Client: The target is the Holliday junction resolvase RuvC from Bacteroidota: MNTSNTSDRLLLSVDAGIRTGLALFNNQGQLVWYRSHNMGSISGLRRAVYPLLKSIDGLEYLIIEGGGPVAETWIHAAGKLGITTIRTDAGEWRRDLLYNRQQRSGTKAKQTAVKMAMQFIKSSDAPGMNIPTHDAAEAILTGLWGCFKAGWIVRLPDLNK

The starting minibinder is: DEERRELAEALAILRIEFGPGAGEVSNPNDDAARERLARELAEAMSLEELEAEFDRIMEEVEQ

The predicted pose of the binder on its target:
Amino acid sequence: MNTSNTSDRLLLSVDAGIRTGLALFNNQGQLVWYRSHNMGSISGLRRAVYPLLKSIDGLEYLIIEGGGPVAETWIHAAGKLGITTIRTDAGEWRRDLLYNRQQRSGTKAKQTAVKMAMQFIKSSDAPGMNIPTHDAAEAILTGLWGCFKAGWIVRLPDLNK
Amino acid sequence: DEERRELAEALAILRIEFGPGAGEVSNPNDDAARERLARELAEAMSLEELEAEFDRIMEEVEQ
């Protein structure tokens, strides 16, 4: 078997909140890993962003939702590394993935994202298969959306069941 | 001291994501362990020592 664990092209999605979610995908739309970092200090993340991105060989895309100083730090570092940034907002990726309900914001919307991310994680068998925190769940869904936008997958899975 | 704390937080993240054993199931998502490591680094190292360690990591990733 040729080593299918060699990923030549990668995509990282970032949910840049107080707790930062990260999800890494390969060019087949498979989840490679995900992380959640409780950033009590935005400044610490600012120092880590460039070396973190640089350490990911083959990173082509950064998917990031929103704005603010943390998001701009990620975008700036990606630009220095020649990584293509796809900026999105909650309405854009949620329209494609989430059932339309009045709880598109707030606690109920966050729980729905966790449920959808768990369904996808089970199919991906990714390391660290604990229930993702909200930030990690959103990064996973945004990254899956990013794979679709990059043309790496032709269809988003139905995670609303 | 806030500068020291900030750099220690960055180093803790980098050690978890970049350090030896990357890819092993060693709780990369363990917030408490990462926060404890950051506190330990900030308590054990001066700002100058933290900056030197950060510089060493930067050199490593640039290779």

Consultant: Every structure and binding outcome here is predicted, not measured.

Client: Is binding better after the binder swap E6R, or not?

Consultant: Not better; it's predicted to be about unchanged. The charge reverses in helix 1, but neither version has a reliable placement on the target.

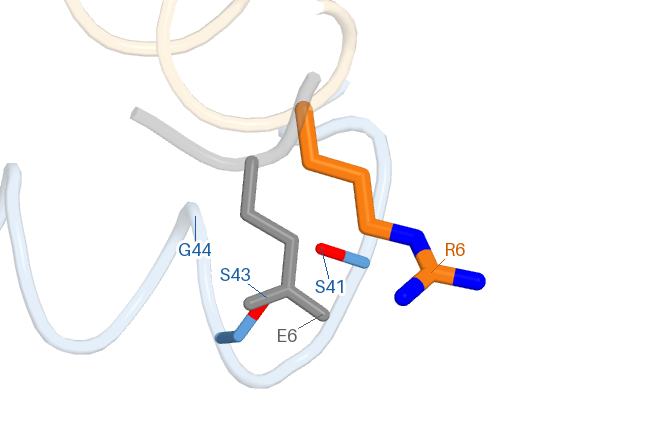
E6R near target S41, S43 and G44, with the old side chain gray, the new one orange and target residues blue. Throughout, dashed lines are the polar contacts of just the one model drawn; the description keeps to bonds found in a majority of the models.

Client: Is A10Q likely to make the binder stickier?

Consultant: No, likely less sticky. Helix 1 gains a longer, polar side chain, but with the docking still uncertain, contacts can't explain the loss.

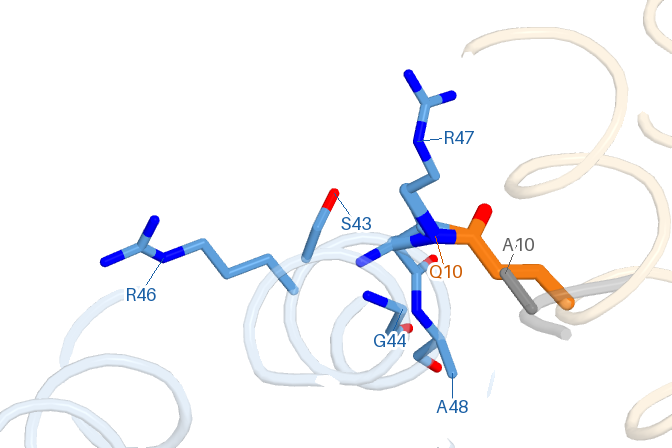
A10Q beside target G44, R47 and A48.

Client: Tag the V61E mutant: better, worse or tie.

Consultant: Worse, by prediction. An acid replaces a hydrophobic residue in helix 3, and there's still no dependable interface to interpret.

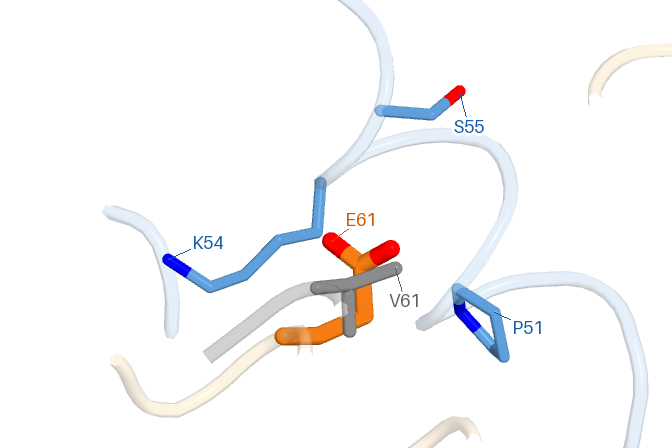
V61E near target P51, K54 and S55.

Client: True or false: with P28Q, the binder no longer binds as well as the running best.

Consultant: False; it's expected to bind about as well. Trading helix 2's rigid proline for glutamine leaves the pose unresolved.

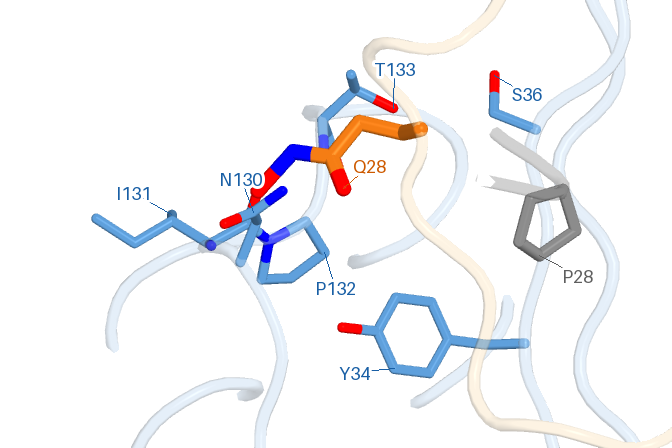
P28Q near target Y34, S36 and N130, with the old binder laid onto the new pose.

Client: How do E6Y, E17D and V61D together affect the bound state?

Consultant: It's predicted to be destabilised. Helix 1 gets an aromatic ring and a shorter acid, and helix 3 a new charge. No convincing pose emerges to assign blame, and the start remains the running best.

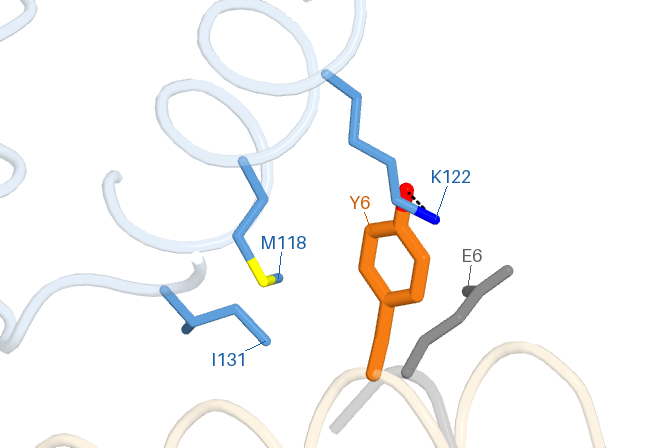
E6Y near target M118, K122 and I131, with the old binder laid onto the new pose.

Client: Does F18M with E35D improve or worsen binding?

Consultant: It greatly improves predicted binding, and a definite pose appears. In helix 1, M18 rests against target P51 and S55, while D35 in helix 2 makes no lasting contact. Flexible methionine may fit that target helix better than a rigid ring, though neither swap is tested alone. Both carry forward.

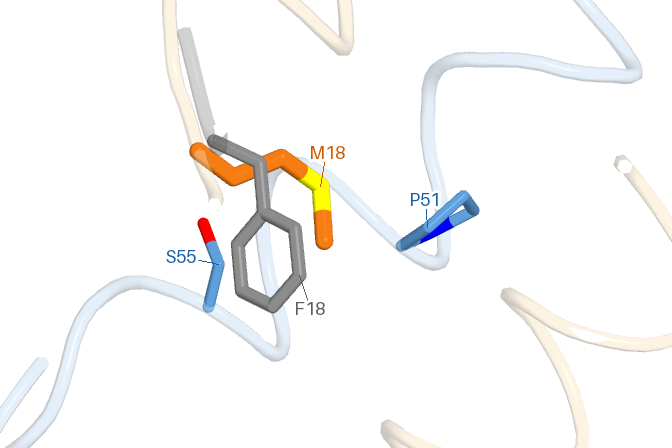
F18M beside target P51 and S55.

Client: Is binding better after P28V, or not?

Consultant: Not. It's predicted to be far worse. Proline lies against target R35, whereas valine only grazes Y34, R35 and N130. The binder shifts: its E17 and A22 gain contacts, but M18 leaves target P51 and binder N29 loses its hydrogen bond to the target's Y34 backbone. Proline's rigidity may hold this region in register.

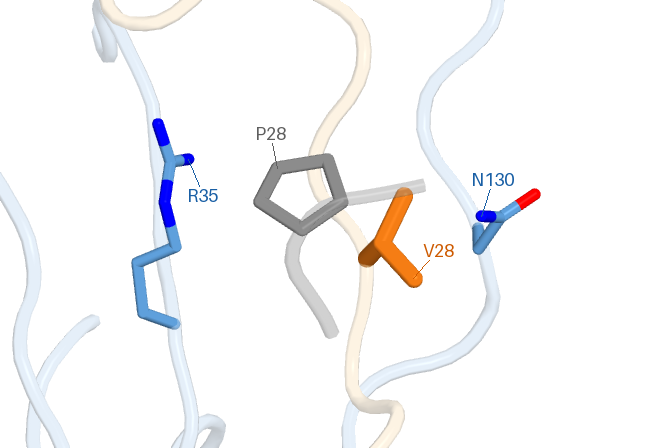
P28V near target R35 and N130.

Client: Is E62S likely to make the binder stickier?

Consultant: No, likely far less sticky. In helix 3, E62 touches and hydrogen-bonds to target Y50. With serine the docking becomes uncertain, suggesting that this version of the binder relies on glutamate's reach.

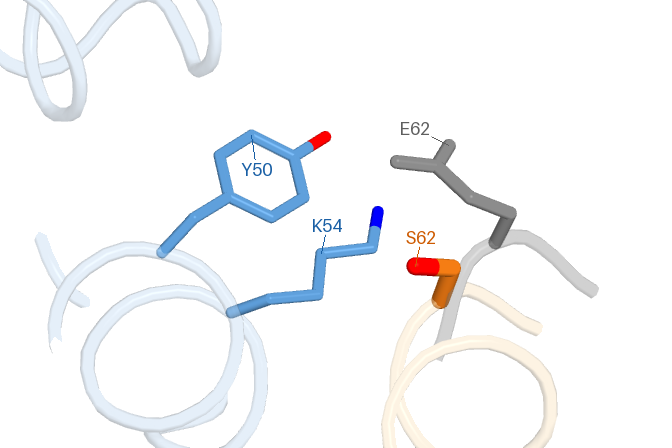
E62S laid onto the earlier pose, near target Y50 and K54.

Client: Better, worse or tie for R34I?

Consultant: Worse, by a large predicted margin. R34 in helix 2 leans on target H37 and hydrogen-bonds to it, despite the positive target R19 nearby. Isoleucine removes that repulsion but cannot make the bond, perhaps explaining why no clear pose survives.

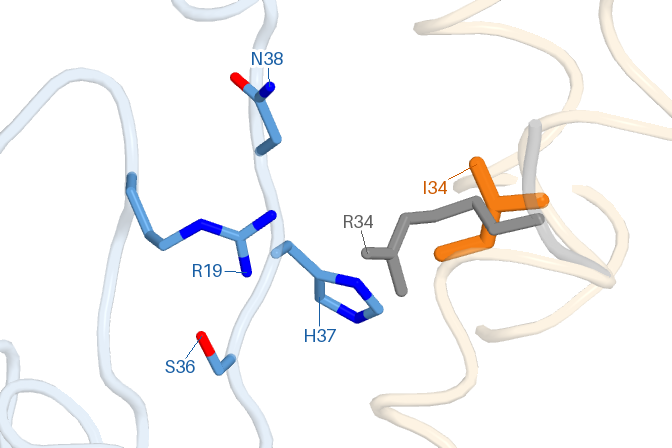
R34I laid onto the earlier pose, near target R19 and H37.

Client: True or false: the L14F mutant no longer binds as well as the running best.

Consultant: True, it's expected to bind far less well. L14 in helix 1 nestles among target A48, P51 and L52. Phenylalanine is also hydrophobic but probably too bulky here, and the binder has no assured placement.

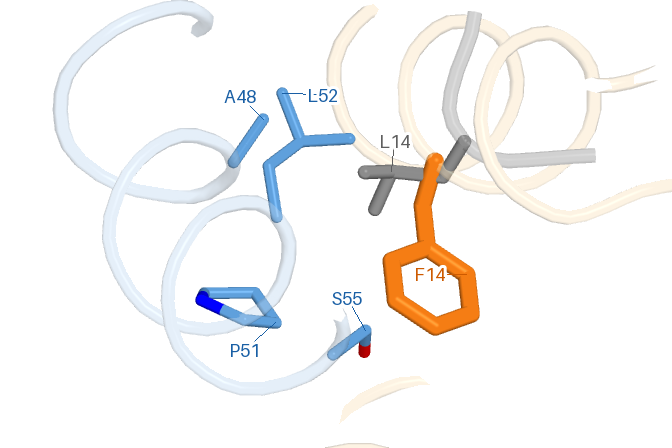
L14F beside target A48, P51, L52 and S55.

Client: How would you characterise the impact of F54Y on the bound state?

Consultant: The modelled bound state is stabilised. This helix 3 ring still lies against target R47, and the added hydroxyl hydrogen-bonds to that residue's backbone. That plausibly outweighs binder I57 losing contact with target P51. Y54 joins the running best.

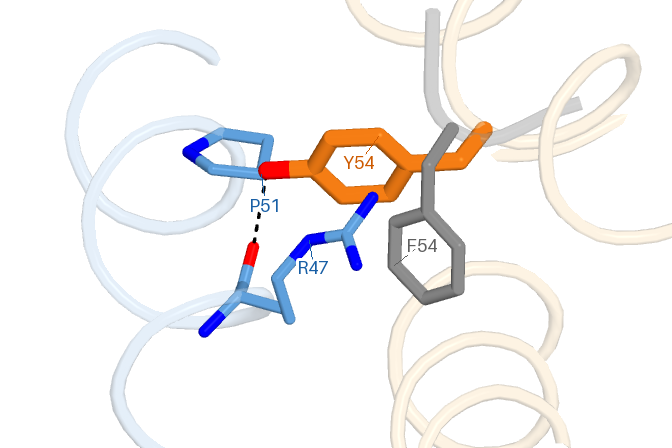
F54Y beside target R47 and P51.

Client: Can you tell me whether N29D with E51S improves or worsens binding?

Consultant: It sharply worsens predicted binding. N29 in helix 2 hydrogen-bonds to the backbone of target Y34 and S36; aspartate, lacking the amide's donor, keeps only faint contacts. In helix 3, serine gives up E51's salt bridge to target R47. The pose shifts, and although binder E3 now pairs with R47, that apparently doesn't compensate. Either swap could be responsible.

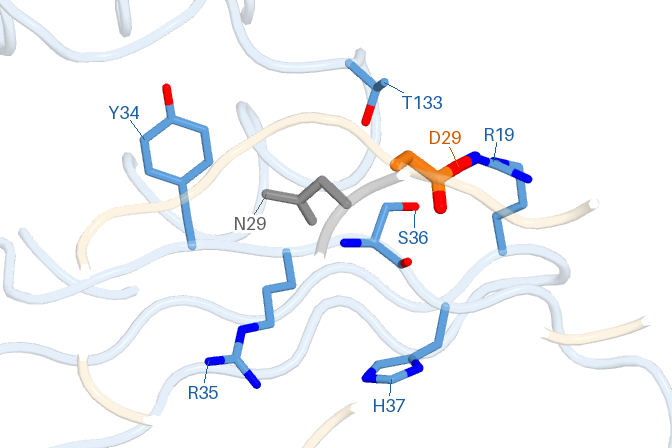
N29D near target R19, Y34, R35 and S36.

Client: Is binding better after E6Y and L14V, or not?

Consultant: Not. It's computed to be far worse, with no trustworthy pose. The swaps replace E6, which touches target S41 and hydrogen-bonds to S43, and shorten the side chain facing target A48, P51 and L52. Valine may underfill that patch, but its effect isn't isolated.

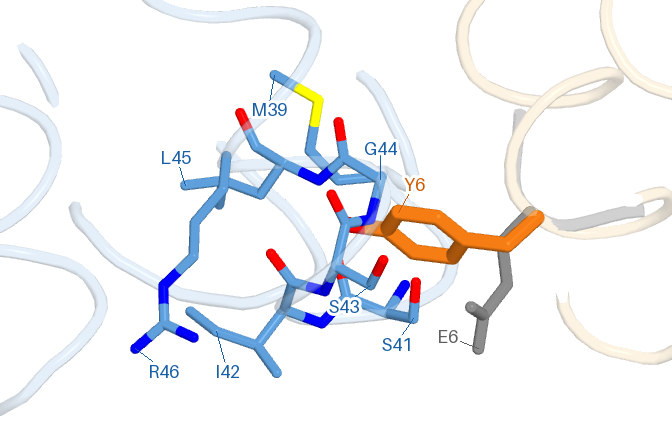
E6Y laid onto the earlier pose, near target S41 and S43.

Client: Is E9D likely to make the binder stickier?

Consultant: No, likely unchanged. Either acid at this helix 1 position merely brushes target M39 and G40, so shortening it seems to cost little. The running best keeps E9.

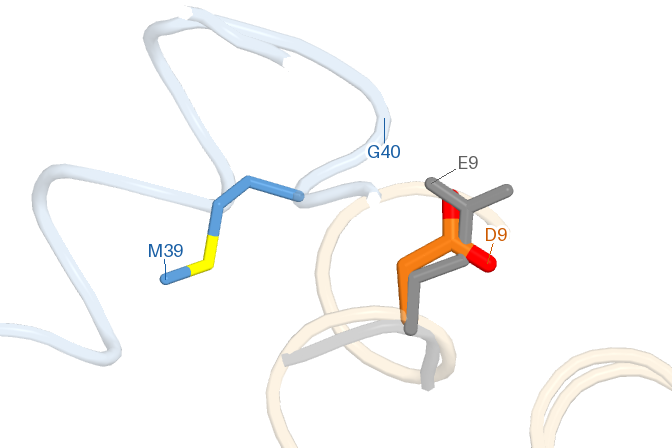
E9D near target M39 and G40.

Client: Tag the mutant with A10E, L14F and V61P: better, worse or tie.

Consultant: Far worse in the prediction, which no longer settles on a pose. Small A10 sits against target G44, where glutamate probably lacks room. V61 contacts target P51 and K54, and proline could distort its helix. L14F is already damaging alone, so the others' share is unclear.

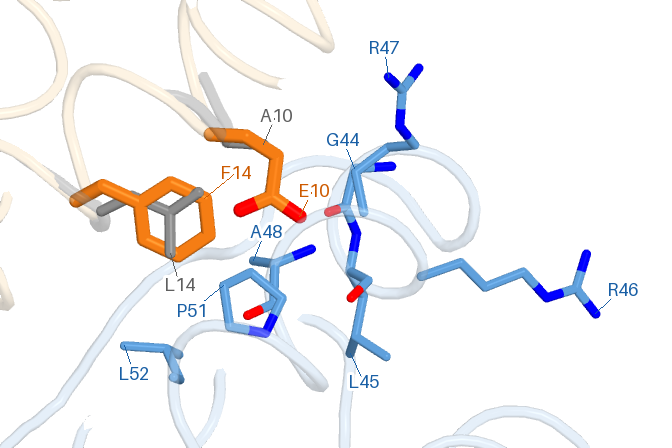
L14F and A10E laid onto the earlier pose, near target G44, A48, P51 and L52.

Client: True or false: with E6R, E9H and E17T, binding falls short of the running best.

Consultant: True, predicted binding is weaker. R6 loses the hydrogen bond to target S43. T17 keeps a bond to target H37 and contacts W33 and L52, but forfeits the salt bridge to R35. H9 gains a bond to the target's N38 backbone and packing against M39, apparently too little to offset those losses.

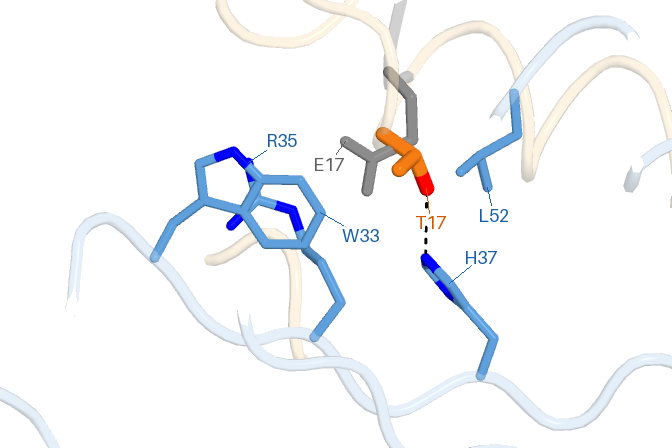
E17T near target W33, R35, H37 and L52.

Client: What is the impact of E9D, D30V and E62S on the bound state?

Consultant: It's predicted to be stabilised. D9 now hydrogen-bonds to target S41, and V30 in helix 2 presses against target H37, where aspartate had no steady contact. S62 gives up target Y50 and only skims K54. The binder shifts, pairing its E6 with target R47 while M18 leaves target P51.

Alone, E9D is neutral and E62S is very harmful in an earlier background. D30V is therefore a plausible contributor, but only the combination is shown to help. All three carry forward.

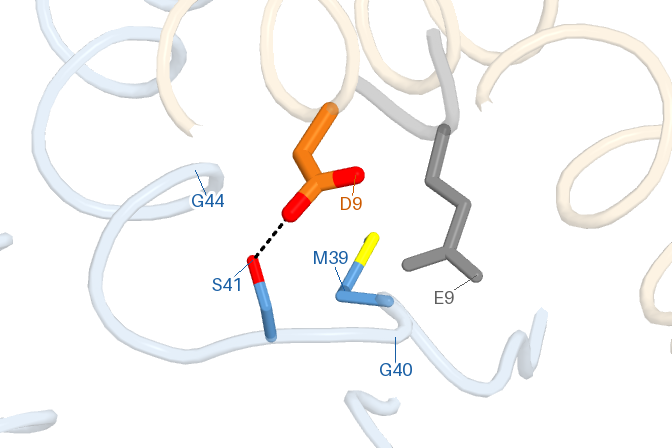
E9D near target M39, G40, S41 and G44.

Client: Which design is best overall?

Consultant: That mutant, predicted to bind far better than the start. It carries E9D, F18M, D30V, E35D, F54Y and E62S: DEERRELADALAILRIEMGPGAGEVSNPNVDAARDRLARELAEAMSLEELEAEYDRIMEEVSQ

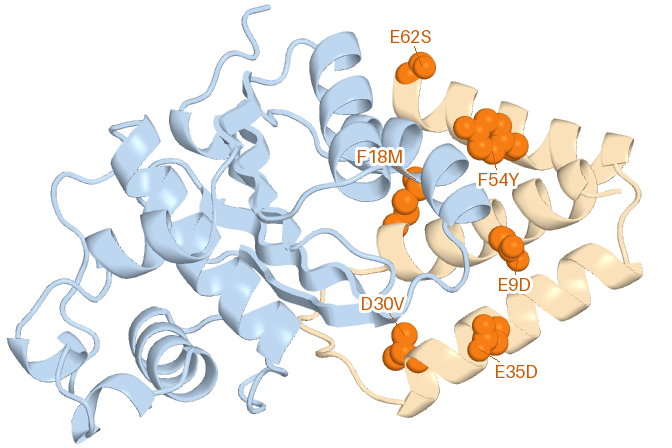
The whole final complex, with the target pale blue, the binder pale orange and side chains that differ from the start as orange spheres.

Client: What does this target want from a binder?

Consultant: The predictions favor closely fitted hydrophobic side chains along the target helix: small A10 against target G44, I13 against M39 and L45, and L14 among A48, P51 and L52. Binder M18, M58 and V61 extend that packing across target Y50 to S55, and binder Y54 adds a hydrogen bond to the target's R47 backbone.

Around that core, they favor acids facing arginines: binder E6, E17 and D31 pair with target R47, R35 and R19 respectively. Binder D9 bonds to target S41, V30 covers target H37, and R34 reaches the target's N38 backbone.

They disfavor phenylalanine at binder position 14, glutamine at 10, glutamate at 61, valine at 28 and isoleucine at 34, as well as N29D paired with E51S. Serine at 62 calls for caution, since it is tolerated only alongside other swaps, in a shifted pose with new contacts elsewhere.